Minibinder design against an Aphidomorpha CYTH domain-containing protein

How does a small helical protein hold on to a surface that is partly greasy and partly charged? That is the problem posed by our target, a CYTH domain-containing protein from Aphidomorpha. The site spreads over strands and their neighboring loops, where methionine, leucine and cysteine lie among acidic and basic side chains. A binder has to cover the nonpolar patches while leaving each charge either a partner or access to water.

The target sequence, which may be a single domain of the protein, is: MPRNVEIKARVEDLEAVKQRILALRSNAAYDVCPDTTIMRQKDSFFNLPAGKCGKLKLRQMGLCNELIYYDREESTGPKLSSYNKCQVNEDVEKVLTNALGMWGVVNKERSLIMVGQTRVHFDRVEGLGDFVELEVVLNDSQTVEDGQSIAEDLMSHMGVEEKDLISVAYVNMLV

We start from this 65-residue minibinder: QRPEDVLSPKNYEIYEKIRRNAKRAGYGQDPEELYSFVMSQLDELGVAQEDYELFLDLLFADFYG

Every structure and every change in binding here is computed by a model, and none is measured. Each step makes one edit to the best binder so far, which we call the incumbent.

Step 1. R24P is predicted to impair binding severely. In the starting design, Arg24 sits in the binder's first helix and rests against target Cys33. With proline there, the model finds no reliable placement for the binder. Proline lacks the backbone hydrogen that a helix uses for bonding, so the damage may extend beyond one lost contact.

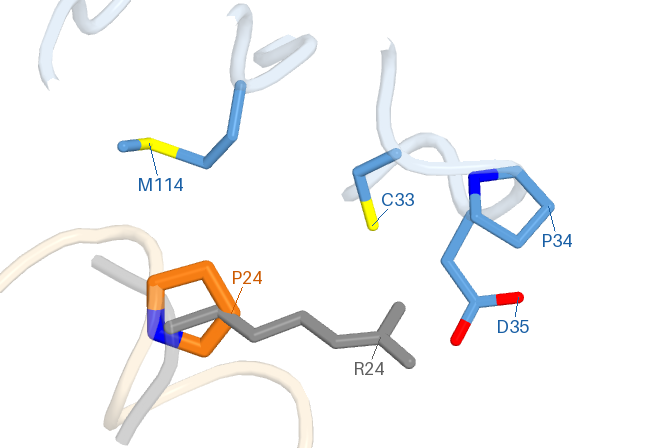
R24P overlaid on the earlier pose, with the old side chain in gray, the new one in orange, and target Cys33, Pro34, Asp35 and Met114 in blue. Dashes in these pictures mark polar contacts in a single prediction; some don't hold up in repeat predictions, and the text doesn't count them.

Step 2. Y27S scores far below the incumbent. The binder's Tyr27, in the loop after the first helix, lies against target Arg119, while the serine variant has no dependable pose. An aromatic ring offers arginine a broad face, which serine is probably too small to replace.

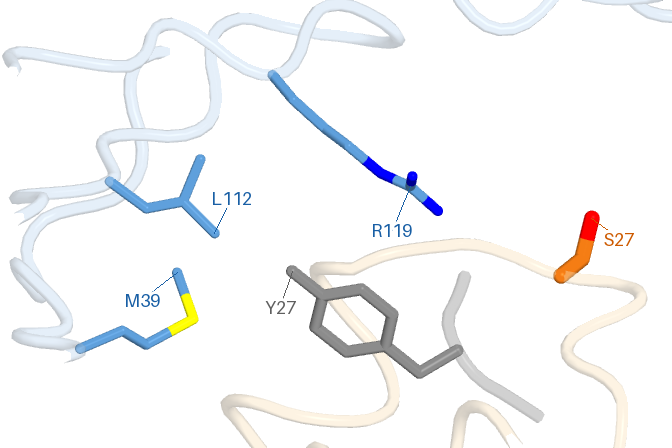
Y27S overlaid on the earlier pose, near target Met39, Leu112 and Arg119.

Step 3. With Q41L, predicted affinity is much lower. Gln41, in the binder's second helix, hydrogen-bonds to the backbone of target Ile38. Leucine is similar in size, but its side chain cannot make that bond, which may be why the model no longer places the binder with confidence.

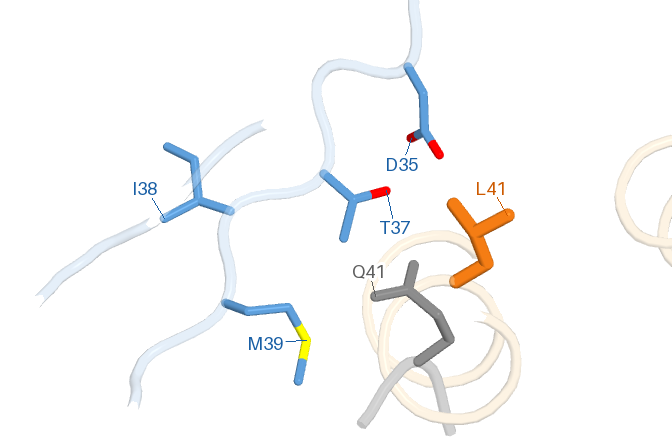
Q41L beside target Asp35, Thr37, Ile38 and Met39.

Step 4. Y35Q is disfavored by the calculation. From the second helix, the binder's Tyr35 leans on target Cys64 and Gln87, and with glutamine the complex becomes uncertain. Glutamine keeps a polar tip, so polarity alone does not appear to substitute for tyrosine.

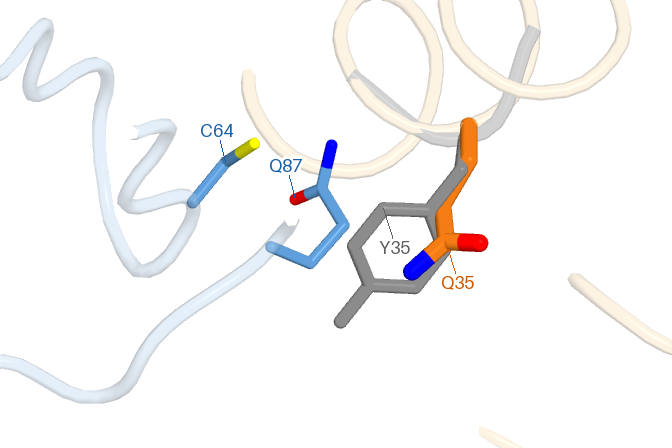
Y35Q with target Cys64 and Gln87.

Step 5. The predicted effect of M39E is strongly negative. The binder's Met39, also in the second helix, nestles against target Leu63 and Cys64. No convincing arrangement emerges for the glutamate variant, plausibly because a charge pressed onto this nonpolar patch gives up water and gains no partner.

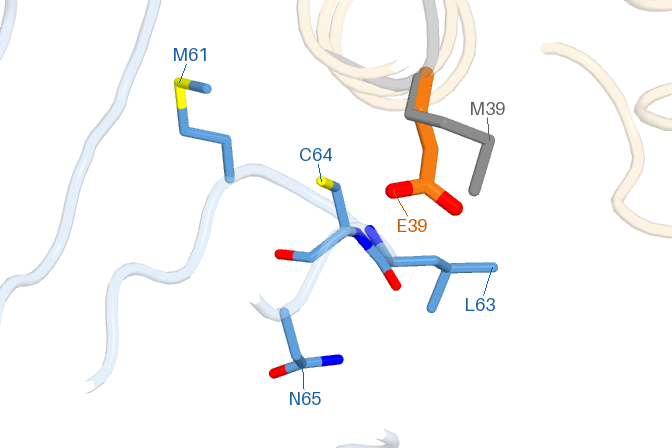
M39E overlaid on the earlier pose, near target Met61, Leu63, Cys64 and Asn65.

Step 6. A25D is heavily disfavored by the calculation. Ala25, at the end of the binder's first helix, touches target Met114 and hydrogen-bonds through its backbone to target Arg119. We might expect aspartate to suit that arginine, yet the variant cannot be placed reliably. A likely reason is that the space beside the methionine tolerates neither the charge nor the added bulk.

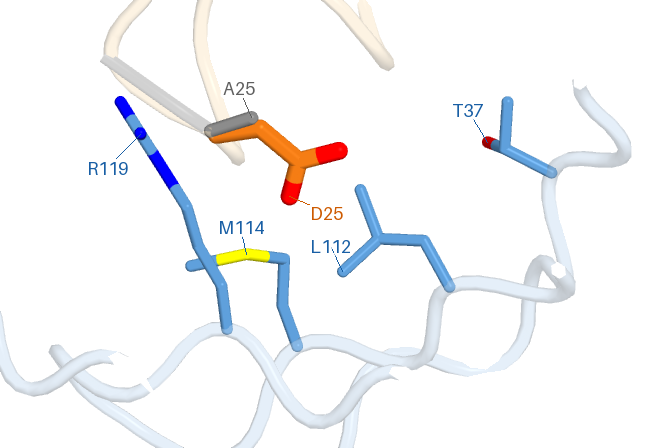
A25D overlaid on the earlier pose, among target Thr37, Leu112, Met114 and Arg119.

Step 7. F37I gives a much lower predicted affinity. Phe37, in the binder's second helix, covers target Thr37 and Met39, and isoleucine leaves the pose in doubt. Isoleucine is hydrophobic too, but its shorter, branched shape probably cannot cover what a flat ring does.

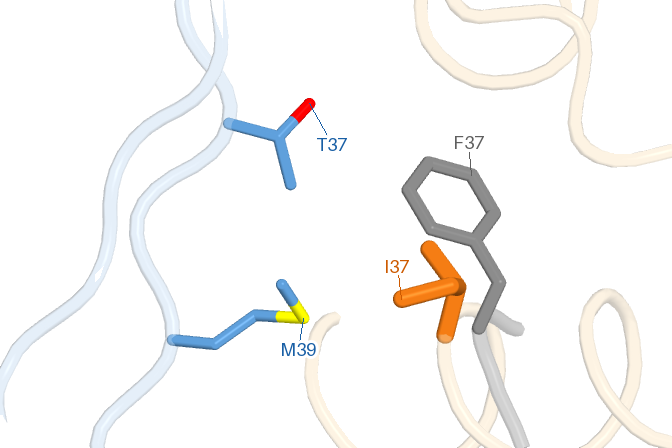
F37I facing target Thr37 and Met39.

Step 8. F37Y scores far below the incumbent as well. The ring that meets target Thr37 and Met39 is kept and only a hydroxyl is added, yet no trustworthy complex results. Together, the two edits suggest a snug, nonpolar fit that is sensitive to shape.

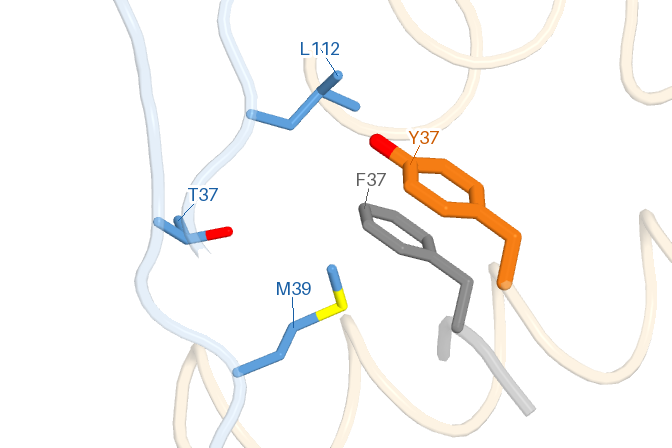
F37Y with target Thr37, Met39 and Leu112.

Step 9. E44D is predicted to impair binding greatly. Further along the second helix, the binder's Glu44 lies against target Ile38 and forms a salt bridge with target Arg40. The aspartate variant has no settled pose. It keeps the charge but is one methylene shorter, so it may lack the reach to serve both partners.

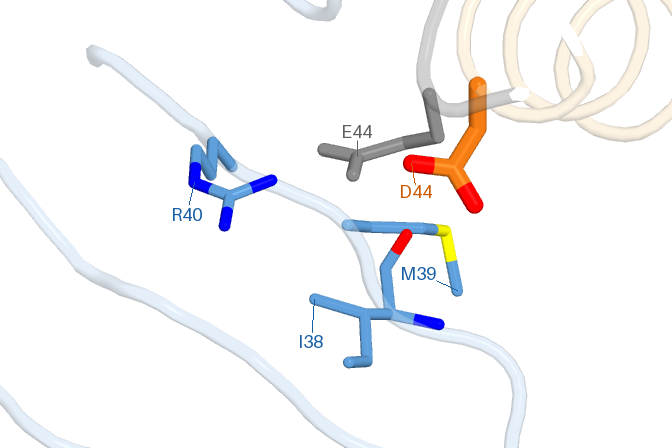
E44D near target Ile38, Met39 and Arg40.

Step 10. For Y35F, the predicted effect is large and negative. Phenylalanine retains the ring that meets target Cys64 and Gln87, but the model loses confidence in the complex. With step 4, this suggests that both ring and hydroxyl matter, although the contacts show no hydrogen bond to explain the hydroxyl's role.

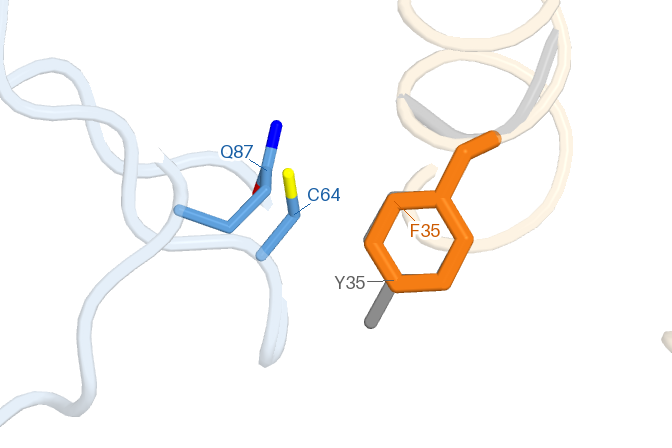
Y35F overlaid on the earlier pose, beside target Cys64 and Gln87.

Step 11. G26N is predicted to improve binding, and this variant replaces the starting design as the incumbent. Gly26, in the binder's loop, only grazes target Arg119. Asparagine brushes both that residue and target Val137. Such faint contacts do not explain the gain, though asparagine might steady the loop, since it is less flexible than glycine yet tolerates many of the same turn geometries.

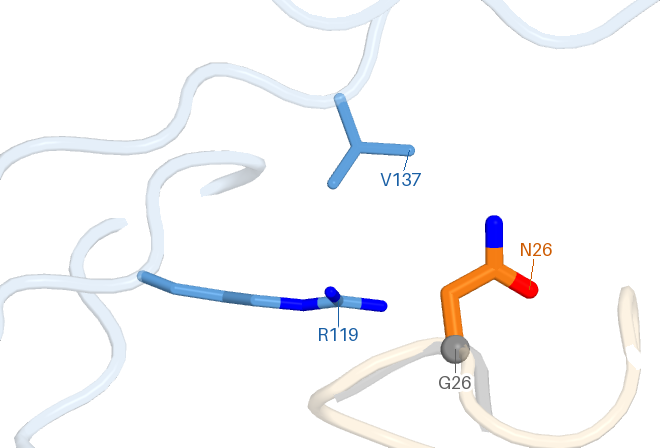
G26N with target Arg119 and Val137.

Step 12. E32D scores above the incumbent and is carried forward with G26N. Early in the second helix, the binder's Glu32 touches target Lys85 and forms a salt bridge with it, but also sits near the like charge of target Glu66. Aspartate still touches the lysine and remains near the glutamate, while the salt bridge disappears. These contacts offer no clear reason for the improvement.

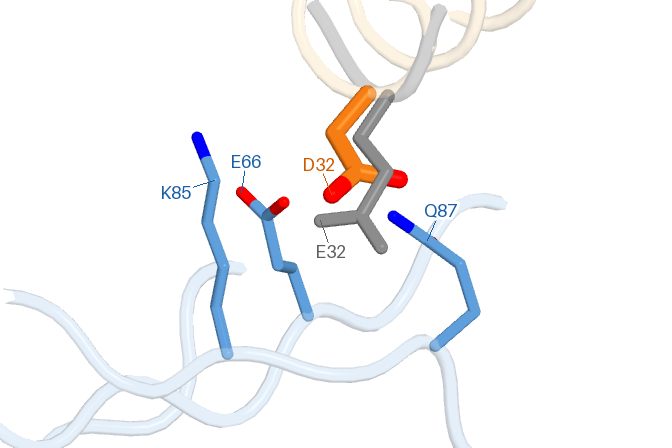
E32D among target Glu66, Lys85 and Gln87.

Step 13. With R24M, predicted affinity is lower. In the current incumbent, the binder's Arg24 forms a salt bridge with target Asp31, hydrogen-bonds to its backbone, and rests on target Cys33 and Met114. Methionine keeps only the cysteine contact. Elsewhere, binder Gln29 leaves target Pro2, and binder Asp32 is no longer close to target Glu66. Any relief from that repulsion seems too small to offset the losses.

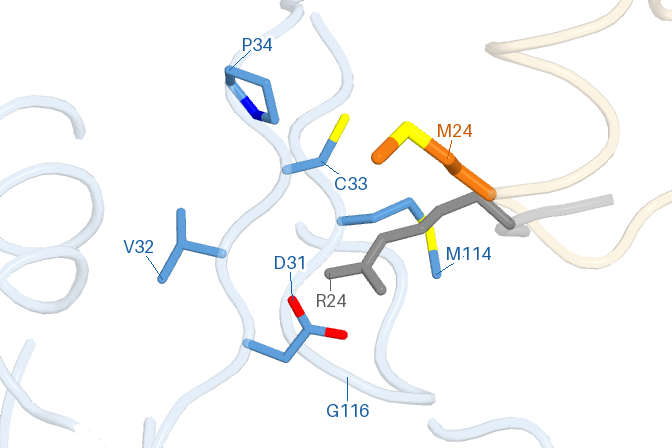
R24M near target Asp31, Cys33, Met114 and Gly116.

Step 14. R24F is strongly disfavored by the calculation. Phenylalanine offers plenty of nonpolar surface for target Cys33 and Met114, but the variant has no reliable placement. A rigid ring cannot reproduce arginine's bonds to target Asp31, and it may also fit poorly.

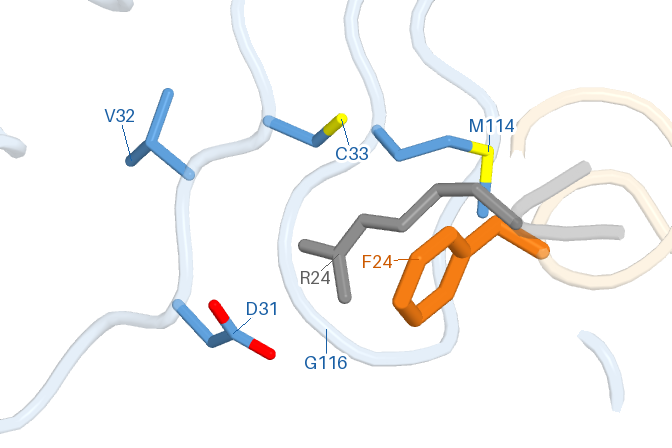
R24F with target Asp31, Val32, Cys33, Met114 and Gly116.

Step 15. R24S has a sharply negative predicted effect. Serine makes only glancing contact with target Cys33 and Met114, and the bonds to target Asp31 are gone. Across the replacements at this position, we can infer that arginine contributes both a long stem for packing and a charged tip for pairing.

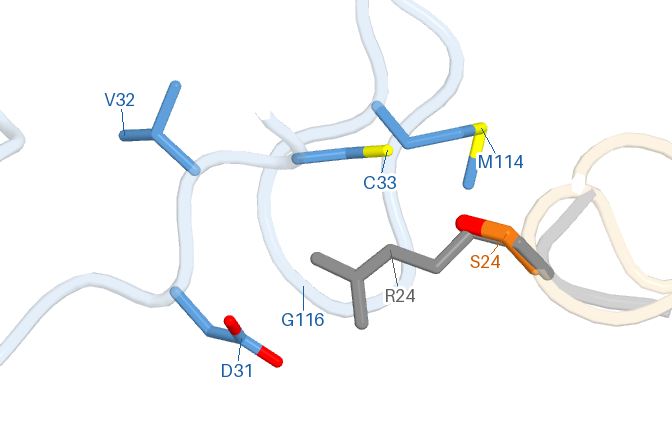
R24S beside target Asp31, Val32, Cys33, Met114 and Gly116.

Step 16. D32K scores below the incumbent. Reversing the charge removes the repulsion with target Glu66, and the new lysine keeps the contact with target Lys85 while hydrogen-bonding to its backbone. Binder Ser36 also gains a hydrogen bond to target Glu66, but binder Arg24 comes away from target Met114. That loss, or the closeness of two positive lysines, may outweigh the new bonds.

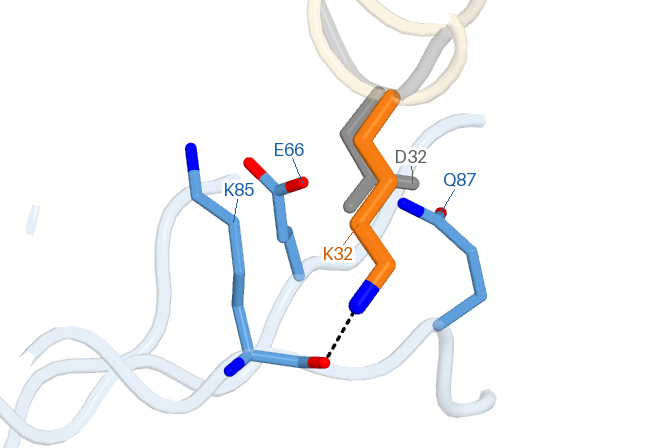
D32K among target Glu66, Lys85 and Gln87.

Step 17. E44V is predicted to impair binding. Valine still meets target Ile38 but cannot form the salt bridge with target Arg40. More distant contacts also lapse: binder Asn21 with target Asp35, binder Arg24 with target Met114, and binder Gln29 with target Pro2. Read alongside E44D, this suggests that the position needs charge and length together.

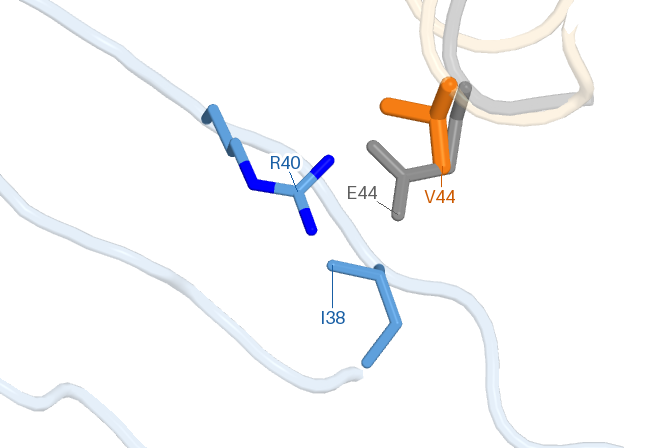
E44V facing target Ile38 and Arg40.

Step 18. N21V is favored by the calculation and joins G26N/E32D in the incumbent. In the first helix, the binder's Asn21 touches target Asp35 and Thr37. Valine keeps only the aspartate contact, and binder Arg24 loses its contact with target Cys33. The contacts therefore do not account for the gain. One possibility is that valine is easier to shield from water than a polar amide.

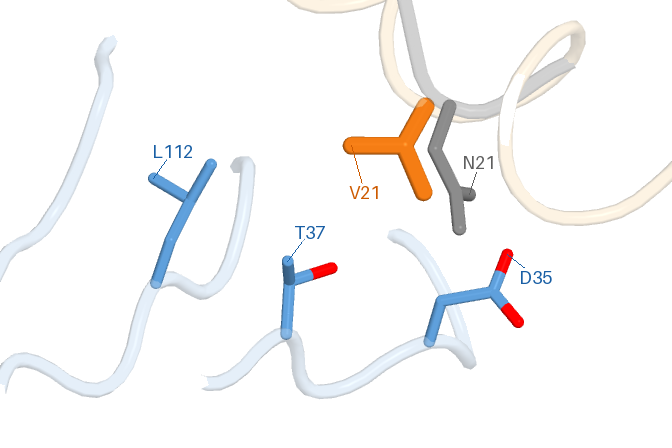
N21V with target Asp35, Thr37 and Leu112.

Step 19. With R20P, predicted affinity is far lower, and the incumbent stands. Arg20, in the binder's first helix, forms a salt bridge with target Asp35, whereas proline makes no lasting contact. Binder Val21 also leaves that aspartate, although binder Arg24 regains target Cys33. The lost charge pair and a distorted helix are both plausible causes, and this edit cannot separate them.

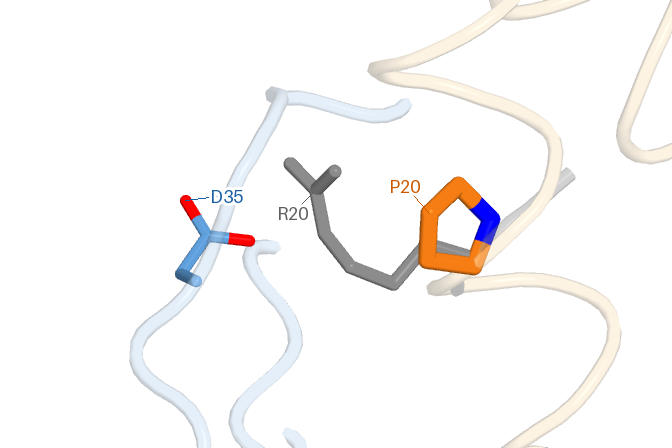
R20P beside target Asp35.

The best design overall carries N21V/G26N/E32D. Its predicted affinity is much higher than that of the starting design, and the model is confident of its interface.

Its sequence is: QRPEDVLSPKNYEIYEKIRRVAKRANYGQDPDELYSFVMSQLDELGVAQEDYELFLDLLFADFYG

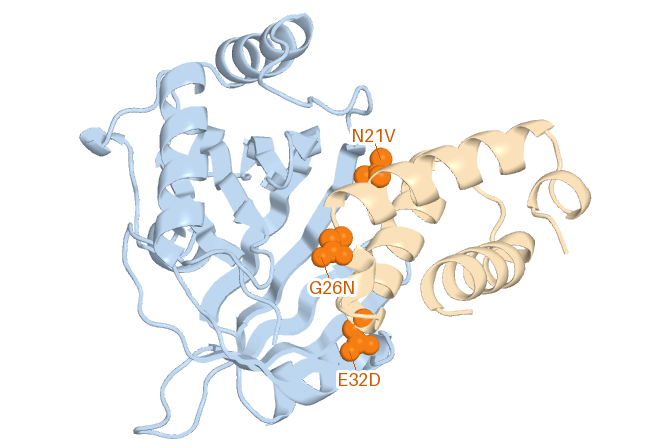
The whole final complex, with the target in pale blue, the binder in pale orange, and the side chains of N21V/G26N/E32D as orange spheres.

So what does this target want from a binder? Along the binder's second helix, the predictions favor closely matched shapes: Tyr35 against target Cys64 and Gln87, Phe37 over target Thr37 and Met39, and the binder's own Met39 against target Leu63 and Cys64. On the same helix they favor polar side chains with enough reach, Gln41 for the backbone of target Ile38 and Glu44 for target Arg40.

On the binder's first helix and loop, they favor Arg20 and Arg24 paired with target Asp35 and Asp31 respectively, a small Ala25 beside target Met114, and an aromatic Tyr27 against target Arg119. They also prefer valine at binder position 21, asparagine at 26 and aspartate at 32, though the contacts leave those preferences unexplained.

The predictions argue against proline in the first helix, acidic side chains on the nonpolar patches, lysine at binder position 32, and uncharged replacements for the binder's Arg24 or Glu44. They also call for caution with edits that look conservative, since adding a hydroxyl at binder position 37, removing one at 35, or dropping a methylene at 44 each lowers predicted affinity sharply.